The target is a bacterial Fido domain-containing protein.

Target sequence: MDRFIYITPEQAKITHEKTIQYSGGGTLEELDFGKLESVLYNIQNDDWYPTFVDKLTHLFFCTCQFHSFADGNKRLAITLSTLFLLLNGYLSIAETFLAKTENISLNVAASKIDKELLHKIMEAIMNGSYDEDEALKLEIYNAINREL

Starting nanobody, numbered sequentially along the chain: QLQLVESGGGLVQAGGSLRLSCTASGSANIMGWFRQGPGKEREFVAVIIQSLGIIYYVDSVKGRFTISRDNAKNTLYLQMNSLKSEDTAVYYCAAMKRRDQRSSVYWGKGTRVTVSS

All structures and changes in binding described here are predicted by a computational model, and none is measured.

Would the S103L variant be preferred over the starting design for engaging the target? No, the starting design is predicted to bind far better. The binder's S103 rests against target E95 and hydrogen-bonds to both the backbone and the side chain of target T96. Leucine is larger and has no hydroxyl, and with it the binder cannot be placed reliably. A small polar group seems to suit this spot beside the helix. The starting sequence remains our working design.

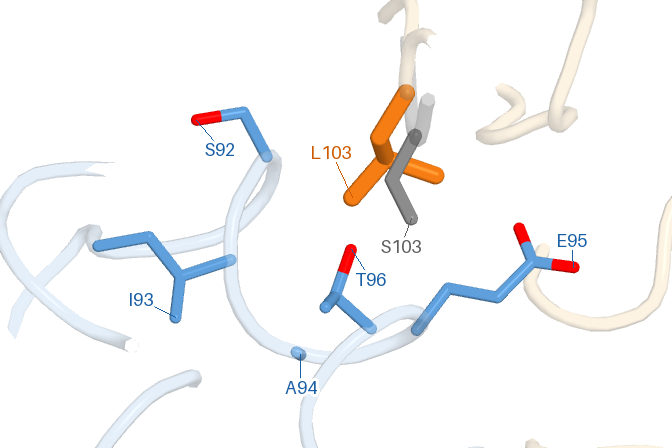
S103L beside target residues S92 to T96, with the old side chain gray, the new one orange and the target's residues blue. Throughout, dashed lines are the polar contacts of just the one model drawn; the text counts only contacts that most of the models share.

Can K97T and R102K together be regarded as beneficial for engaging the target? Yes, the pair is predicted to be beneficial. Neither original residue has a steady contact, whereas the new T97 grazes target E95 and K102 grazes target T96. The binder's I30 also gains packing against target A94. Such light contacts explain little, and we cannot divide the credit between the substitutions. Both enter the working design.

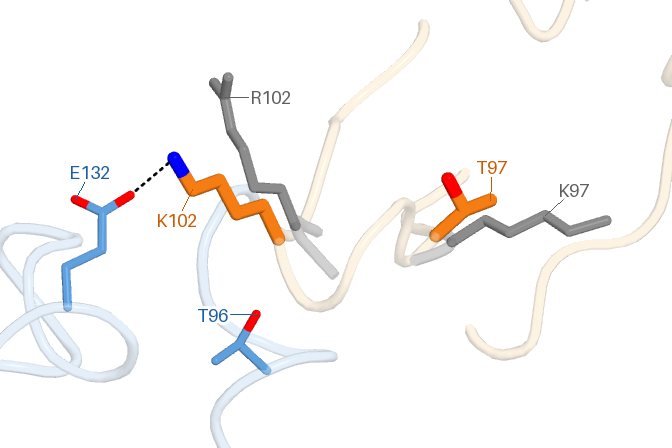
K97T and R102K, shown with target T96 and E132.

Is this binder improved by M96I? It appears so, by prediction. In the working design, M96 lies against target L91; isoleucine keeps that contact and also reaches target E95. Both side chains are hydrophobic, but the branched, less flexible isoleucine may fit this helical surface more snugly. We carry M96I forward.

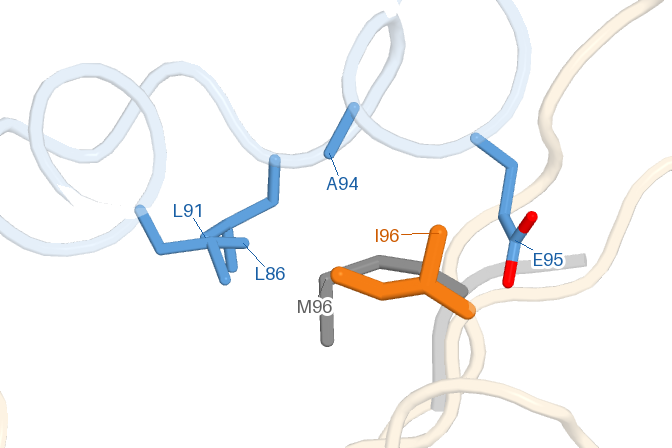
M96I among target L86, L91, A94 and E95.

Does Y56I strengthen how the binder holds onto the target? No, predicted binding gets weaker. The tyrosine spans target Q11 and L83, while isoleucine reaches only L83. Elsewhere, the binder's I30 and I49 lose target L86 and its Q50 loses a backbone hydrogen bond to target Y22, although I49 picks up target L98. A broad ring may be needed to bridge these helices and seat its neighbours. We keep Y56.

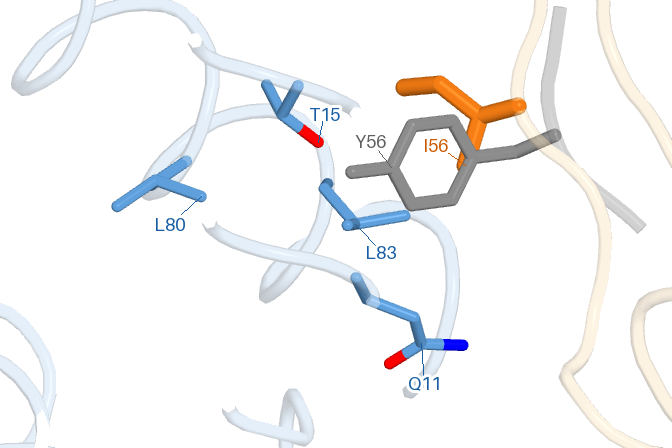
Y56I with target Q11, T15, L80 and L83.

Would R98H hurt how this binder sticks to the target? No, the model suggests no real effect. The binder's R98 lies along target E95 and A99, with its positive charge near that of target K100. Histidine preserves the packing and removes the close pairing of like charges. Since that brings no gain, the repulsion probably costs little. R98 stays.

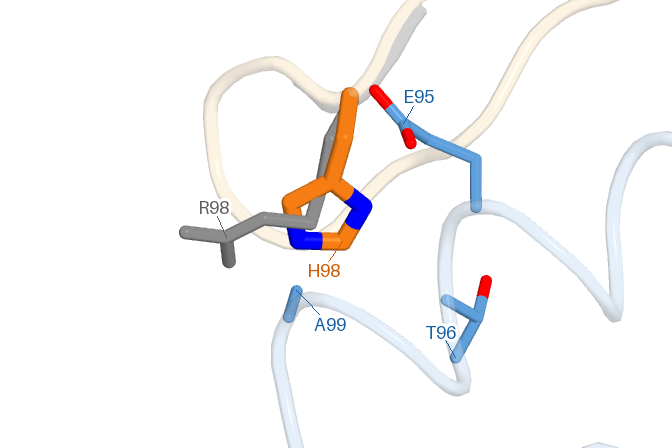
R98H next to target E95, T96 and A99.

Would the Q50M variant be preferred over the working design? No; neither is predicted to bind better. The binder's Q50 makes a backbone hydrogen bond to target Y22, and methionine has no lasting contact. Some packing against target Q11, L98 and A99 also goes, but target E95 gains a salt bridge from binder R98 and a hydrogen bond from binder S103. The gains and losses may cancel, and we keep Q50.

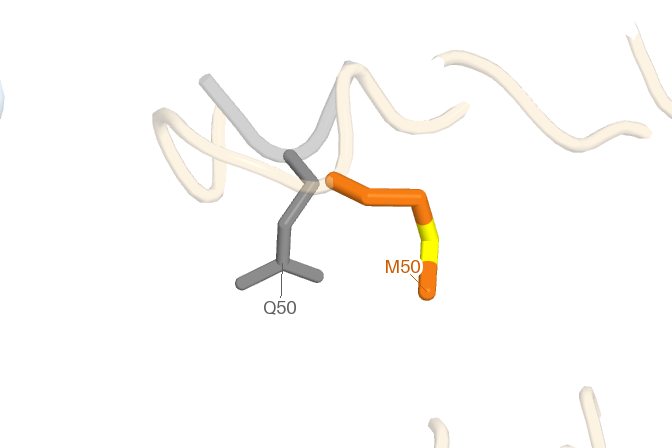
Q50M, with no target residue near enough to be drawn.

Can S103N be regarded as beneficial for engaging the target? No, it is predicted to be highly detrimental. Like serine, asparagine touches target S92 and E95 and hydrogen-bonds to target T96. It even adds a bond to the backbone of target S92 and packing against target I93, so the contacts do not explain the result. Since leucine also fares badly here, we might infer that a side chain larger than serine fits poorly, polar or not. S103 stays.

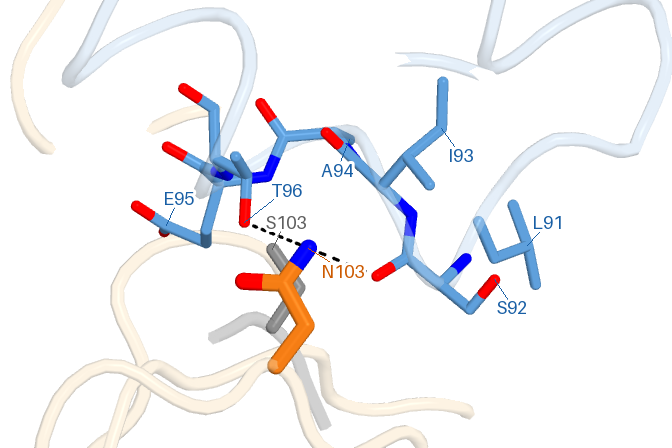
S103N alongside target residues L91 to T96.

Is this binder improved by combining N29D and S104R? It appears not; predicted binding worsens sharply. The binder's N29 touches and hydrogen-bonds to target E95, while aspartate only brushes target L98. Binder position 104 has no steady contact either way. Elsewhere, binder R98 gains a salt bridge to E95, and Q50 loses its bond to target Y22. Replacing a hydrogen-bond donor with a negative charge beside a glutamate is a plausible cause, though this variant alone cannot separate the substitutions. We take neither.

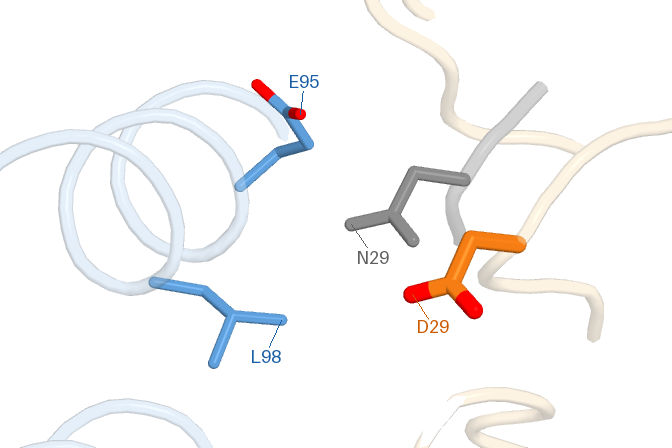
N29D near target E95 and L98.

Do Q101Y and S103L together strengthen the binder's hold? No, computed binding gets far weaker. In the working design, Q101 hydrogen-bonds to target K100, and S103 sits against target S92 and E95 while bonding to T96. The variant has no dependable modelled arrangement, so we cannot read its contacts. The earlier result for S103L makes leucine the likely cause and leaves the effect of tyrosine unknown. Both are set aside.

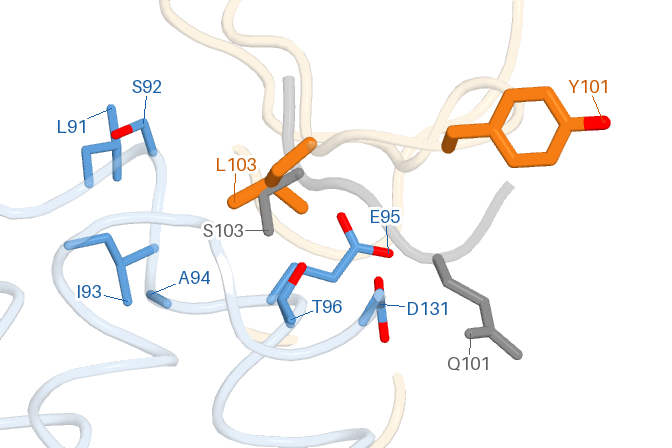
Q101Y and S103L with target residues L91 to T96 and D131.

Would Y56W with I96R hurt how this binder sticks? Yes, it is predicted to hurt badly. The binder's Y56 normally meets target Q11 and L83, and its I96 meets target L91 and E95; after the substitutions, the model cannot settle on a complex. Tryptophan may be too bulky, or arginine may bring a charge too close to the hydrophobic L91, despite the nearby glutamate. We cannot tell which matters, and the working design is unchanged.

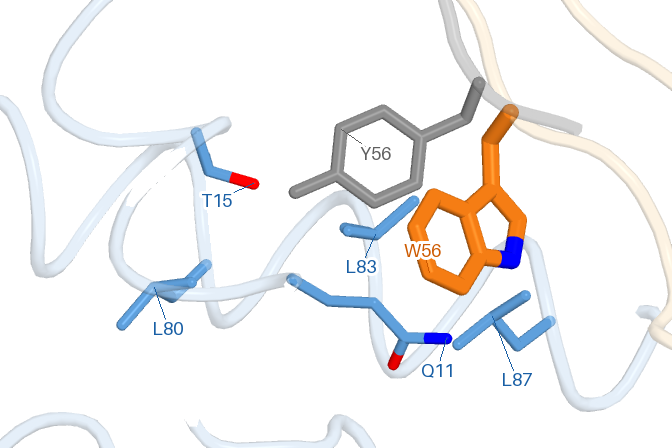
Y56W among target Q11, T15, L80, L83 and L87.

Would the I30L variant be preferred over the working design? No, the working design is expected to bind far better. The binder's I30 nestles against target L86 and E95, and with leucine the binder's placement becomes uncertain. These side chains are equal in size and similarly hydrophobic, but they branch at different atoms. Shape therefore seems to matter, either for the contact itself or for the conformation of the binder's loop. We keep I30.

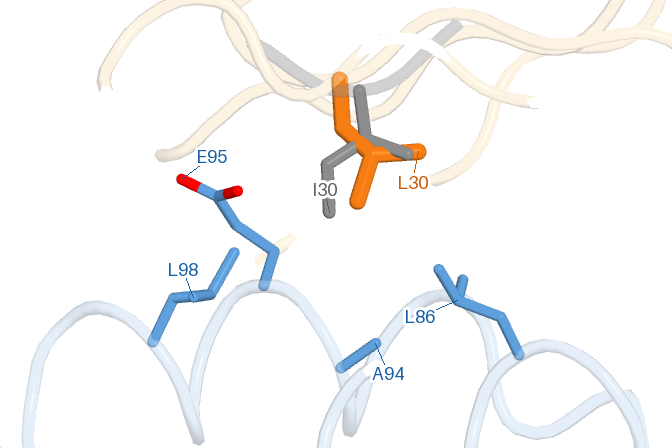
I30L with target L86, A94, E95 and L98.

Can S103L alone be regarded as beneficial in the present working design? No, the prediction is again strongly detrimental. Serine's packing against target S92 and E95 and its hydrogen bonds to target T96 give way to a complex too uncertain to interpret. The substitutions adopted so far do not rescue leucine, and it needs no help from Q101Y to cause a large loss. Serine stays.

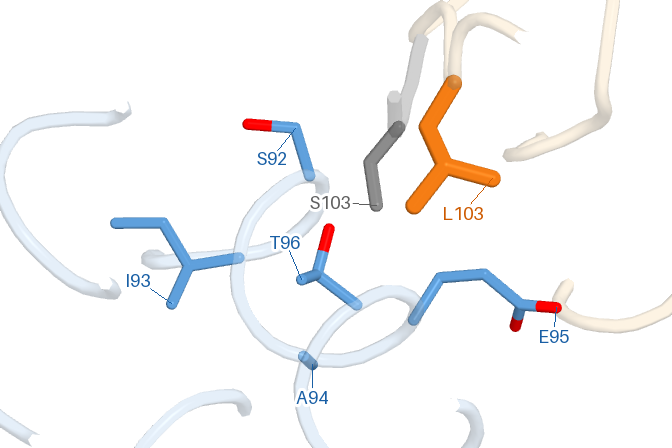
S103L beside target S92, I93, A94, E95 and T96.

Is this binder improved by Q101G? It appears not; predicted binding hardly changes. The binder's Q101 hydrogen-bonds to target K100, which glycine only skims. Binder R98 and S103 gain polar contacts with target E95, while binder N29 loses its bond to that residue. R98 also leaves target A99, and S103 loses its bond to the backbone of target T96. The glutamine's bond seems dispensable, perhaps because the neighbouring contacts rearrange. With nothing gained, we keep Q101.

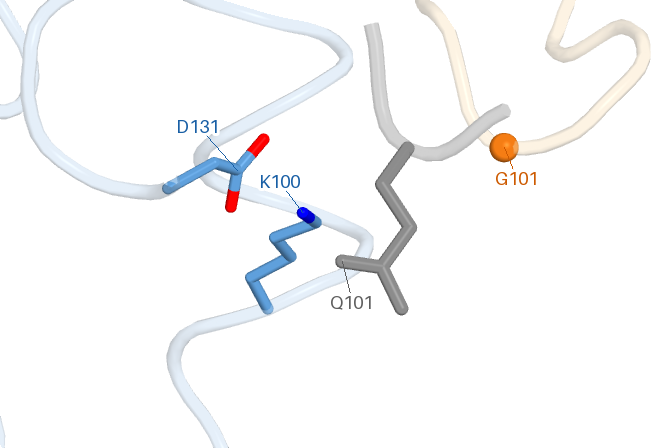
Q101G near target K100 and D131.

Does I54V strengthen how the binder holds onto the target? Yes, it strengthens predicted binding. The binder's I54 touches target K18, T79 and L83. Valine, shorter by a carbon, keeps T79 and L83 and lets go of K18. Perhaps the longer side chain crowds the lysine, which would remind us that a contact is not always a benefit. I54V joins the working design.

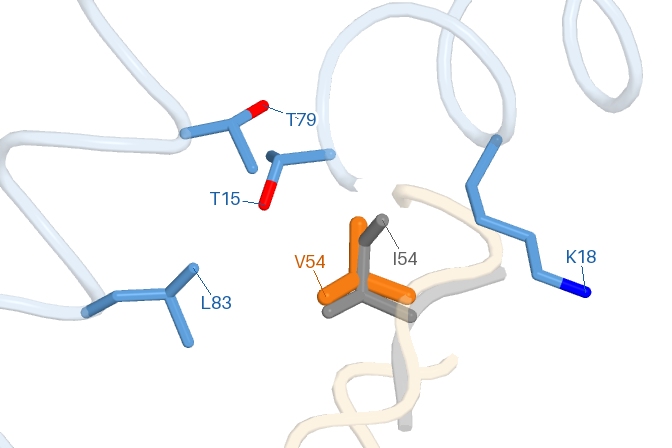
I54V with target T15, K18, T79 and L83.

Would Y56F hurt how this binder sticks to the target? No, it is actually predicted to help. In the current design, Y56 hydrogen-bonds to target Q11 and lies against Q11, L83 and L87. Phenylalanine gives up the bond but retains all of that packing. Together with Y56I, this suggests that the ring is the useful part, and that the hydroxyl's bond may not repay the cost of taking it out of water. We adopt Y56F.

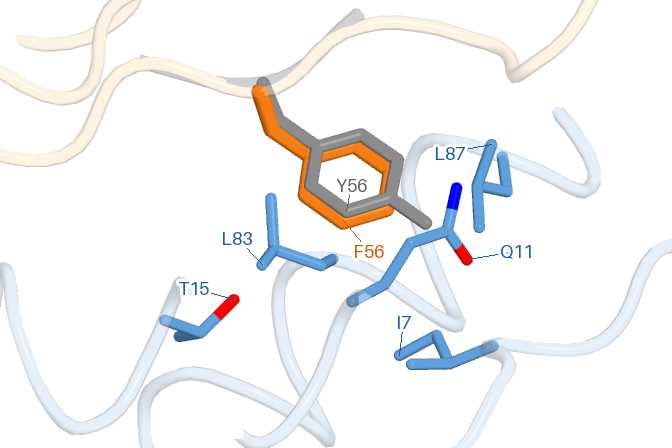
Y56F surrounded by target I7, Q11, T15, L83 and L87.

Would the S104P variant be preferred over the working design? No, the working design binds better in the model. Neither serine nor proline makes steady contact with the target. Binder S103 gains packing against target E95, and binder R98 is no longer close to target K100, neither of which explains a loss. Proline may restrict the backbone unfavorably next to the sensitive S103. We keep S104.

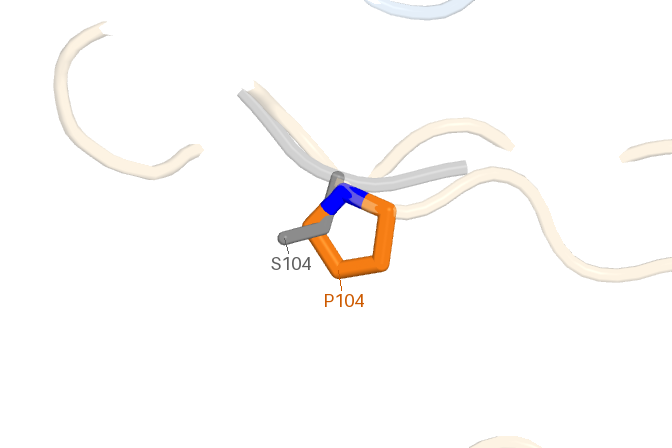
S104P, with no target residue close enough to appear.

Can S104R be regarded as beneficial for engaging the target? No, it is predicted to be inconsequential. Arginine, like serine, finds no steady partner on the target, so the position seems to tolerate bulk and charge. This points to N29D as the source of the earlier paired loss, although the working design has changed in between. S104 stays.

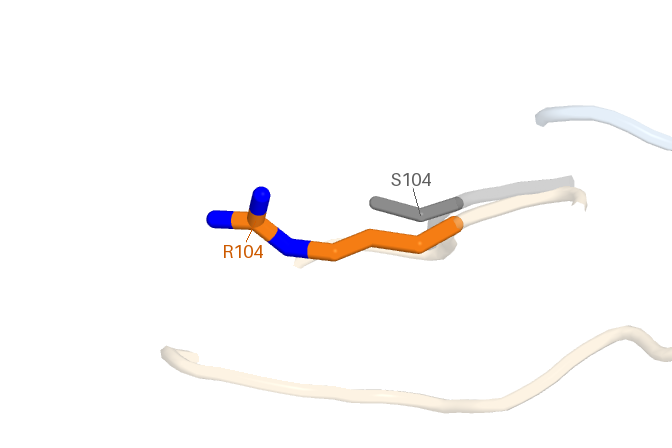
S104R, without any target residue in drawing range.

The best design of the series carries I54V, Y56F, M96I, K97T and R102K. It is predicted to bind far better than the start, and its interface is modelled with confidence.

Final sequence: QLQLVESGGGLVQAGGSLRLSCTASGSANIMGWFRQGPGKEREFVAVIIQSLGVIFYVDSVKGRFTISRDNAKNTLYLQMNSLKSEDTAVYYCAAITRRDQKSSVYWGKGTRVTVSS

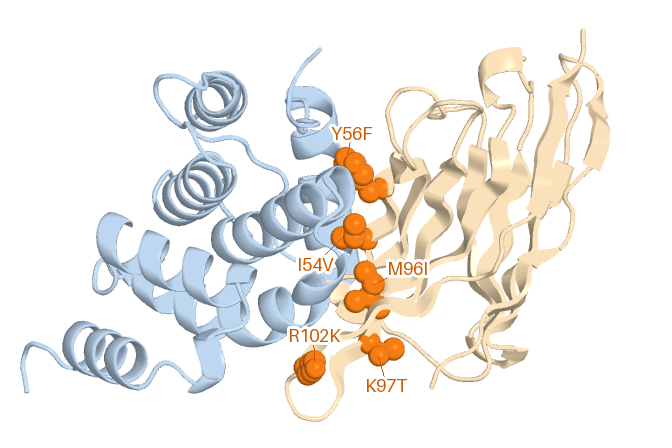
The whole final complex, with the target pale blue, the binder pale orange and the side chains that differ from the start as orange spheres.

What, then, does this target want from a binder? The predictions favor well-fitted hydrophobic side chains across its helices. On the binder, that means valine at 54 against target T79 and L83, phenylalanine at 56 against target Q11, L83 and L87, and isoleucine at both 30 and 96 near target E95. The binder's F44, V47 and I49 cover target L86, while its F34, V105 and W107 join I96 around target L91, though these supporting positions are not varied here.

Among polar contacts, the predictions favor a small serine at binder position 103, bonded to target T96, and probably a neutral hydrogen-bond donor at 29, facing target E95. Binder T97 and K102 are favored as a pair, while positions 50, 98 and 101 tolerate the single substitutions tried. The predictions argue against a larger residue at 103, leucine at 30, loss of the ring at 56, proline at 104, the combination of W56 and R96, and most likely a negative charge at 29.